# A nanobody against the BAG domain of BAG5

Our starting design was a 122-residue nanobody, modelled with all three CDR loops against a helical face of the BAG domain from bovine BAG family molecular chaperone regulator 5.

The target: SHKAVWDVLGNLSEIQGEVLSFDGNRTDKNYIRLEELLTKQLLALDAVDPQGEEKCKAARKQAVKLAQNILSYLDLKS

The starting nanobody: EVQLVESGGGLVQPGGSLRLSCAASGFKIKYTDMGWFRQAPGQEREFVALIKFDEGSTDYEDSAKGRFTISRDNAKNTVYLQMNSLKPEDTGVYFCAAGPIGDSYSFDADYWGQGTQVTVSS

The two are predicted to dock like this:
């Protein structure tokens, strides 16, 4: 489960870079792709069971918040 | 700034219905687990209902099953709680909550609304 969270964090780092450089609108194929990739990361995090381990629970929560923040940022771009 | 604003509470007779609304701002509910909790005077806040971000799967505390329906409108960024067949024990302040994605039984909400009063009395 710790590995699953770290894999998501790596993916989010790459996706965040693409979101920062994105300059399309909501109908752009790249917007749709980035939103789908981010949603997939949230689904992967949702599947992680920390089983009471505080470090894993904290890391998962941080990854979820990062994914949500990237999605909010993508949504704010025109 | 994240805000959750509940509305729709009021006084209703047993057997009646109310529809609560929770307008969210500062984030998109589409990507967030959302829930309703209630608190009677002198009691701890109790889980009522959860709607998950992805496919909209829902969960309810036992006494709410079959009577309450949680739903959302992503375009309006608003979550609803339809409460039917209300009983006096449903009386309390109802809070909207937004959390990180997680288990409904340990829903660790990051944000809370101010609450809306529901009173079920003859």
């Amino acid at each position: 489960s710790h590995k699953a969270v770290w894999d998501v964090l790596g993916n989010l780092s790459e996706i965040q870079g693409e979101v920062l450089s994105f300059d399309g609108n909501r109908t752009d194929k790249n917007y749709i792709r980035l939103e789908e990739l981010l949603t997939k990361q949230l689904l992967a995090l949702d599947a992680v069971d920390p089983q009471g381990e505080e470090k894993c629970k904290a890391a998962r929560k941080q990854a979820v918040k990062l994914a949500q923040n990237i999605l909010s940022y993508l949504d704010l771009k025109s | 700034e994240v805000q959750l604003v509940e509305s729709g509470g009021g006084l209703v007779q047993p057997g009646g219905s109310l529809r609560l609304s929770c307008a969210a701002s500062g984030f998109k509910i589409k990507y967030t687990d959302m829930g309703w909790f209630r608190q009677a005077p002198g009691q701890e806040r109790e889980f009522v209902a959860l709607i998950k971000f992805d496919e909209g799967s829902t969960d309810y505390e036992d006494s709410a099953k079959g009577r309450f329906t949680i739903s959302r409108d992503n375009a309006k960024n608003t979550v609803y709680l339809q409460m039917n067949s209300l009983k006096p024990e449903d009386t309390g302040v109802y809070f909207c909550a937004a959390g990180p994605i997680g288990d409904s039984y340990s829903f660790d909400a990051d944000y809370w609304g101010q609450g809306t009063q529901v009173t079920v009395s003859s």

Numbering runs sequentially along each chain and follows no antibody scheme. Every structure was computed, and every effect came from comparing predicted interfaces, with nothing measured.

In CDR1, Tyr31 lay against the target's Glu35, Leu42 and Leu71, while Lys28 and Lys30 formed salt bridges with target Asp75 and Glu35, respectively. In CDR2, Phe53 covered target Leu42 and Leu43, and Lys52 paired with target Asp46, which also had the binder's Asp33 and Asp54 nearby. CDR3 set Pro100 and Ile101 against target Val64, and its Asp108 and Asp110 met the basic patch of target Lys61 and Lys65.

## CDR1 and the surface around target Gln68

The first step was K28T+T32R+S57K, and the prediction was that recognition would continue essentially unaltered. Thr28 gave up the salt bridge to target Asp75, Arg32 only grazed target Gln68, as threonine had, and position 57 stayed out of contact. That bridge seemed dispensable here. The start remained our working design.

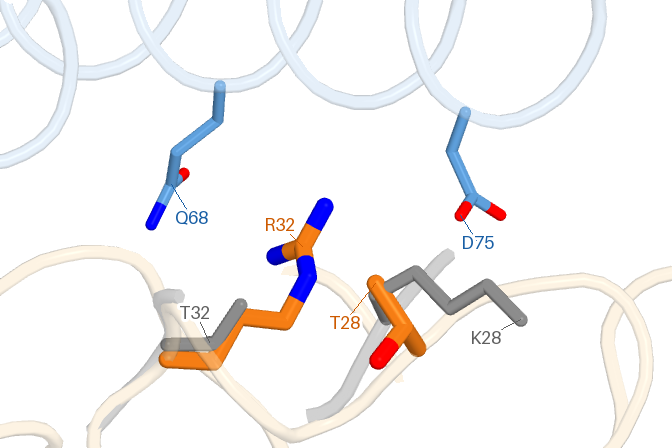
K28T and T32R beside target Gln68 and Asp75, with old side chains gray, new ones orange and target residues blue. Dashes in these pictures mark polar contacts in a single prediction; the text follows the consensus of the predictions, so the two can differ.

For T32Y+S57G+P100S, the computed binding call was a gain. Tyr32 rested against target Gln68, which threonine had scarcely reached. Ser100 gave up proline's packing on target Lys61 and Val64, and Gly57 made no steady contact. The ring's longer reach is a plausible explanation, though no substitution was tested alone. All three were carried forward.

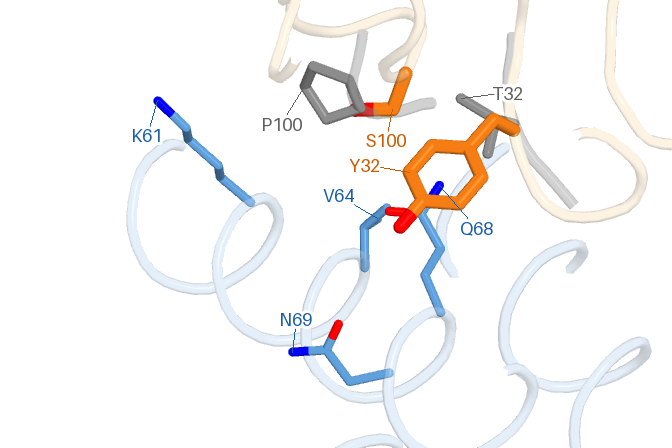
P100S and T32Y with target Lys61, Val64, Gln68 and Asn69.

With this working design as the baseline, K28T+Y32N+S100P sharply lowered predicted affinity. The nanobody could no longer be placed reliably, so there were no new contacts to interpret. Removing the ring from target Gln68 may have contributed, but the effects could not be separated, and the variant was dropped.

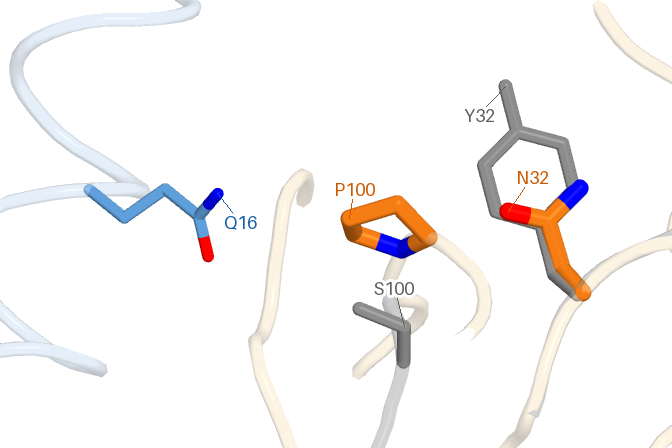
S100P and Y32N with target Gln16, the old binder laid onto the new pose.

## The hydrophobic patch and target Asp46

For this binder, F53S was predicted to hinder binding severely. Phe53 had covered target Leu42 and Leu43, and with serine no dependable binding orientation emerged. Because this substitution came alone, the loss belonged to it. Presumably a small hydroxyl side chain could not bury those leucines as a phenyl ring did. Phe53 stayed.

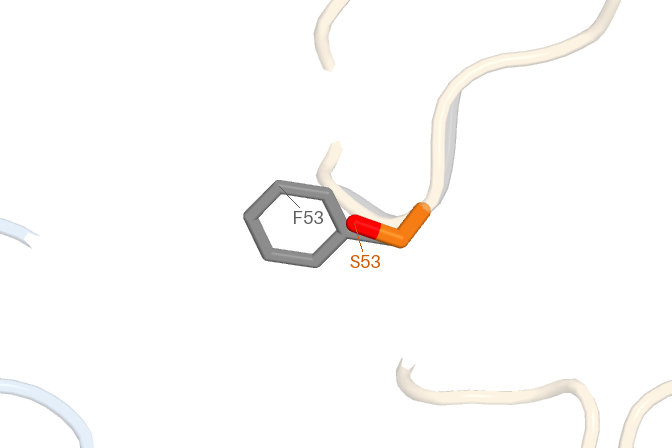
F53S, the old binder laid onto the new pose, with no target residue near enough to draw.

Should Y32T+I101L be made, the prediction said, recognition would stay much the same. Thr32 largely let go of target Gln68, while the backbone of Leu101 hydrogen-bonded to target Arg60 and binder Asp103 paired with target Lys57. Gains may have offset losses, so a ring at 32 was not indispensable. Neither substitution was kept.

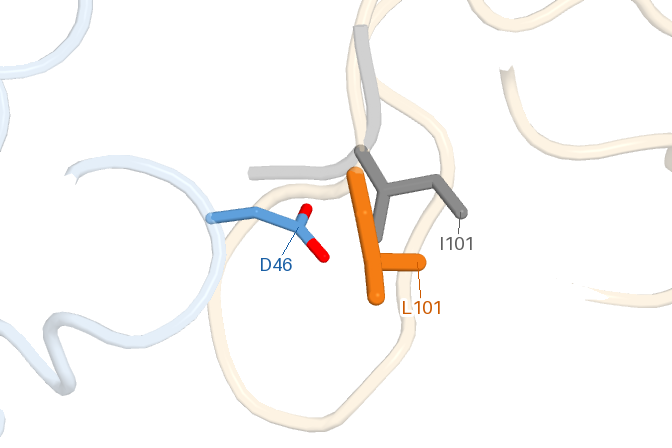
I101L beside target Asp46.

The modelled binding call for I101L+D110E was no appreciable change. Ile101 had no steady contact in the working design, whereas leucine nestled against target Leu45, Asp46 and Val64. Glu110, however, lost aspartate's salt bridge to target Lys65 despite keeping the charge. This looked like an even trade, and the working design stood.

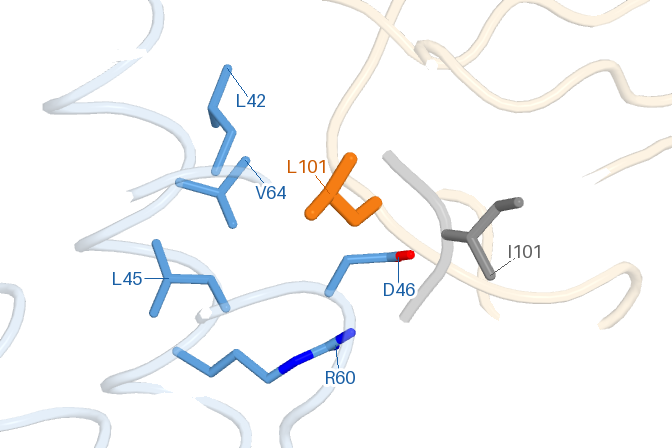
I101L among target Leu42, Leu45, Asp46, Arg60 and Val64.

Relative to the working design, D54S+D103E raised predicted affinity. Ser54 gave up most of the contact with target Leu43 but removed a negative charge beside target Asp46. Asp103 had only brushed the target; the longer Glu103 lay against target Pro50 and hydrogen-bonded to the backbone of target Gly52, albeit near the like charge of target Asp49. Reduced repulsion at 54 or added reach at 103 could explain the gain, and both substitutions were adopted.

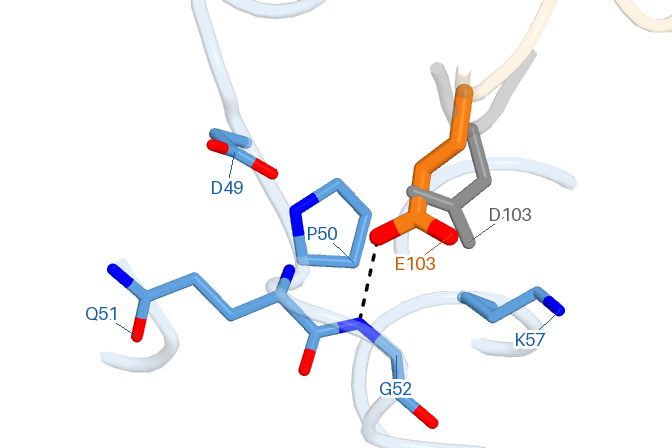
D103E with target Asp49, Pro50, Gln51, Gly52 and Lys57.

## CDR3 and the charged edges

G99V was expected to help binding slightly. Glycine had grazed target Gln68, and valine made no lasting contact, but the nanobody shifted. Its Lys28 paired with target Asp75 and its Ile101 settled against target Asp46, while its Glu103 left target Asp49 and Gly52. Valine restricts the backbone more than glycine does, so it may have acted through loop shape. It joined the working design.

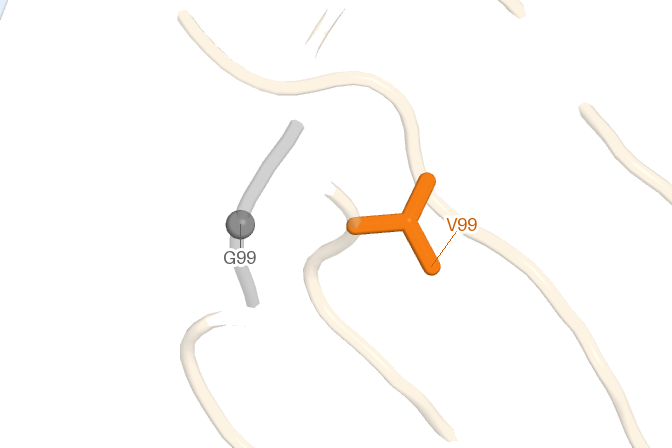
G99V, with no target residue close enough to draw.

Were Y32N+G102K+D108W made, predicted recognition would deteriorate greatly. Asn32 exchanged packing for a hydrogen bond with target Gln68. Lys102 lost glycine's backbone hydrogen bond to target Arg60, and Trp108 leaned on target Lys61 where aspartate had formed a salt bridge. Adding a positive charge and removing a negative one probably suited this basic stretch poorly, though no single substitution could be blamed. None was retained.

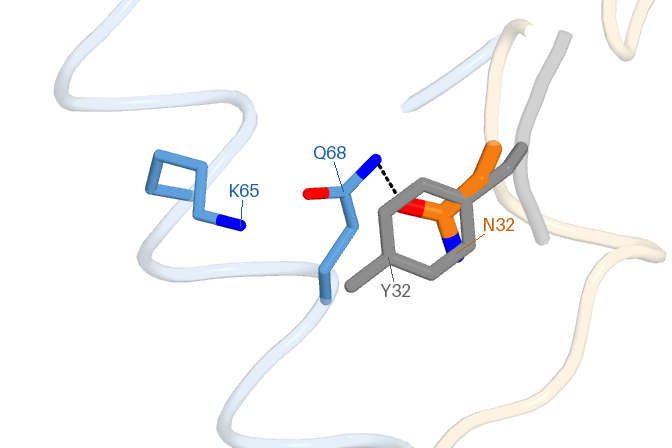
Y32N beside target Lys65 and Gln68.

For G102H+D110Y, the computed call was a large loss of binding. His102 kept the backbone bond to target Arg60 and added packing on target Lys61, while Tyr110 traded the salt bridge with target Lys65 for contact with target Gln68. The pose moved, and binder Lys28 switched from target Asp75 to Glu35. The bulkier residues may have forced a poorer fit, and the pair was set aside.

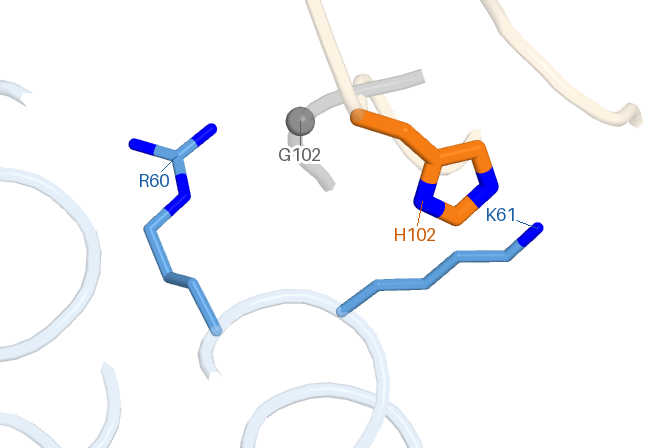
G102H with target Arg60 and Lys61, the old binder laid onto the new pose.

Against the same baseline, K28T+S54D lowered modelled affinity. Thr28 lost the salt bridge to target Asp75, though it also removed a positive charge near target Arg26. Asp54 regained contact with target Leu43, while binder Phe53 came away from target Asp46. Since K28T had been tolerated in the first step, the returning acid was a reasonable but unproven suspect. Both were discarded.

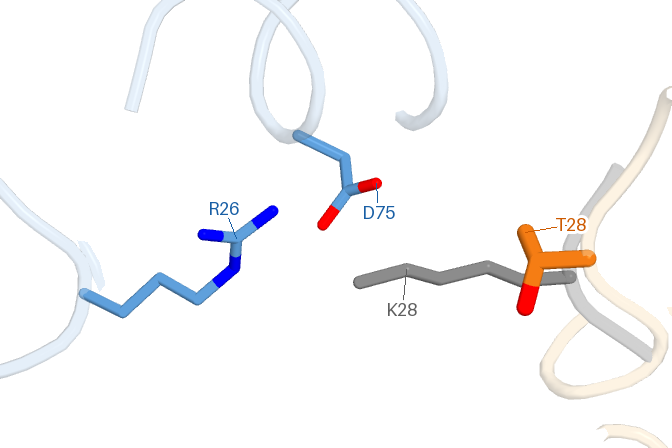
K28T with target Arg26 and Asp75.

Y32H+S100L was predicted to help binding a little. His32 preserved the ring contact with target Gln68, and Leu100 lay against target Lys61, which serine had hardly reached. Lysine has a long hydrocarbon stem beneath its charge, and leucine may have profited from it. The pair entered the working design.

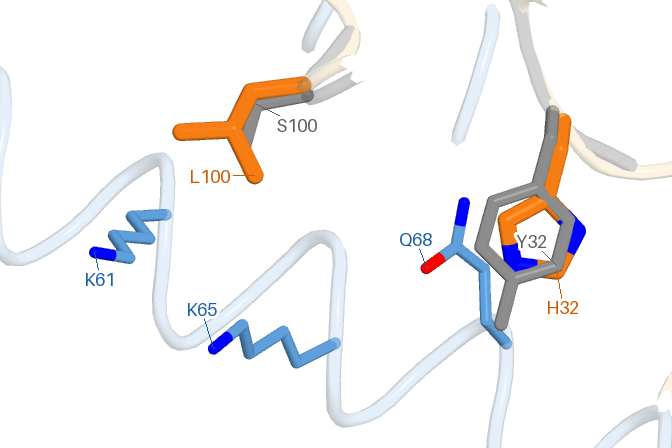
Y32H and S100L with target Lys61, Lys65 and Gln68.

With G102D, recognition was expected to deteriorate. Glycine's backbone, by now hydrogen-bonded to target Asp46, lost that link, and aspartate only skimmed target Lys57 and Lys61. Neighbouring binder residues Leu100 and Ile101 lost packing too. Lysine and histidine here had also appeared in losing variants, suggesting that glycine's small size or flexibility mattered more than charge. Gly102 stayed.

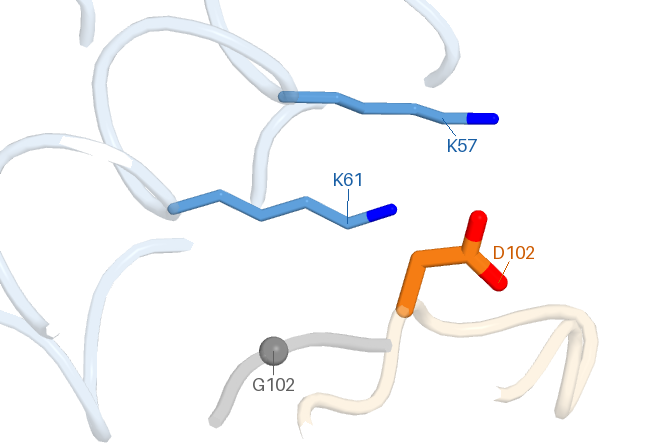
G102D with target Lys57 and Lys61, the old binder laid onto the new pose.

## The outer part of CDR3 and the rim near target Lys65

The predicted binding call for Y105G+S106A was essentially no change. Neither position held a steady target contact before or after. Elsewhere, binder Leu100 gained contact with target Lys65, while binder Gly102 and Glu103 lost their respective links to target Asp46 and Arg60. The pair was not carried forward.

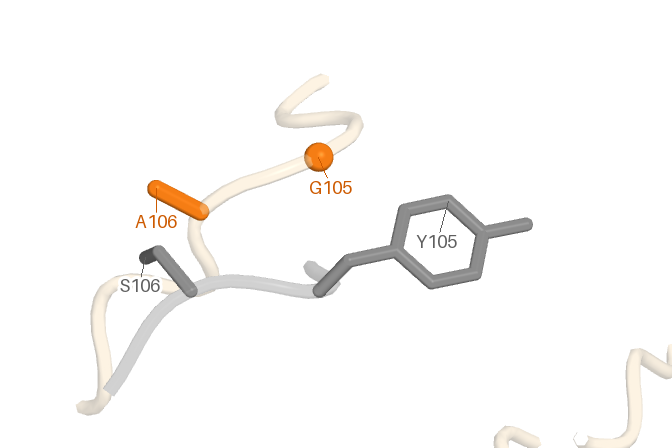
Y105G and S106A, the old binder laid onto the new pose, with no target residue in drawing range.

Compared with the working design, H32D+D110Q lowered computed affinity. Asp32 hydrogen-bonded to target Gln68 in place of the ring's packing, and neutral Gln110 could not keep the salt bridge to target Lys65. Each kind of loss had been tolerated earlier alongside I101L, so their combination, or the new acid, may have been the trouble. The working design was unchanged.

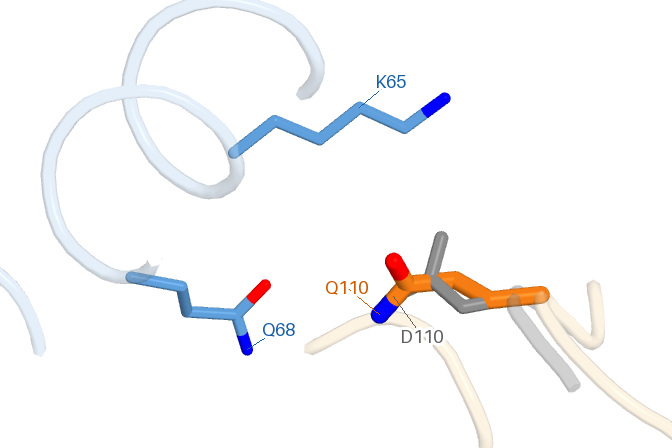
D110Q beside target Lys65 and Gln68.

For this binder, Y105G+F107D was modelled as helping binding slightly. Neither position engaged the target before or after, so their own contacts did not explain it. Binder Asp108 gained a salt bridge to target Lys57, and a more acidic loop may have suited that basic surface. Both substitutions were kept.

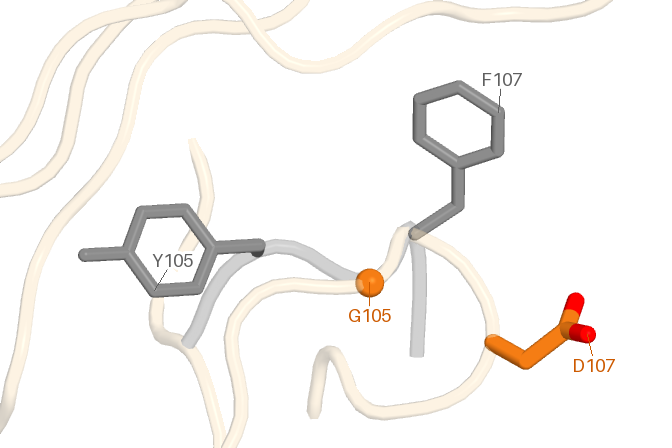
Y105G and F107D, with no target residue near enough to show.

## The interface as a whole

That step gave the best design of the series, predicted to bind far better than the start. It carried T32H+D54S+S57G+G99V+P100L+D103E+Y105G+F107D.

Its sequence: EVQLVESGGGLVQPGGSLRLSCAASGFKIKYHDMGWFRQAPGQEREFVALIKFSEGGTDYEDSAKGRFTISRDNAKNTVYLQMNSLKPEDTGVYFCAAVLIGESGSDDADYWGQGTQVTVSS

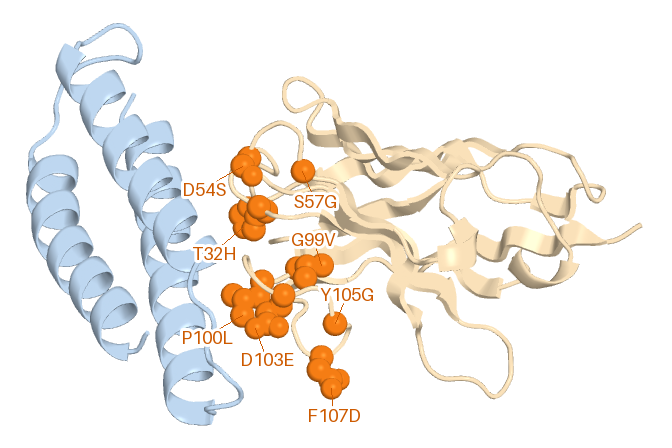
The whole final complex, with the target pale blue, the binder pale orange and side chains that differ from the start as orange spheres.

So what did this target want? The predictions favored a hydrophobic centre: an aromatic ring at binder position 53 over target Leu42 and Leu43, and aliphatic side chains at 100 and 101 against target Val64. Binder Tyr31, never varied, lay on target Glu35 and Leu71, and the leading designs put tyrosine or histidine at 32 against target Gln68.

Around that centre, they favored complementary charges. Binder Lys30 and Lys52, also never varied, met target Glu35 and Asp46, while binder acids at 103, 108 and 110 met target Arg60, Lys57 and Lys65. Glycine at 102 and, more modestly, valine at 99 seemed to support the shape of CDR3.

The clearest things to avoid were serine at 53 and aspartate at 102. With less certainty, because they came in combinations, the predictions also disfavored other side chains at 102, asparagine or aspartate at 32, an acid at 54, and uncharged replacements at 108 or 110.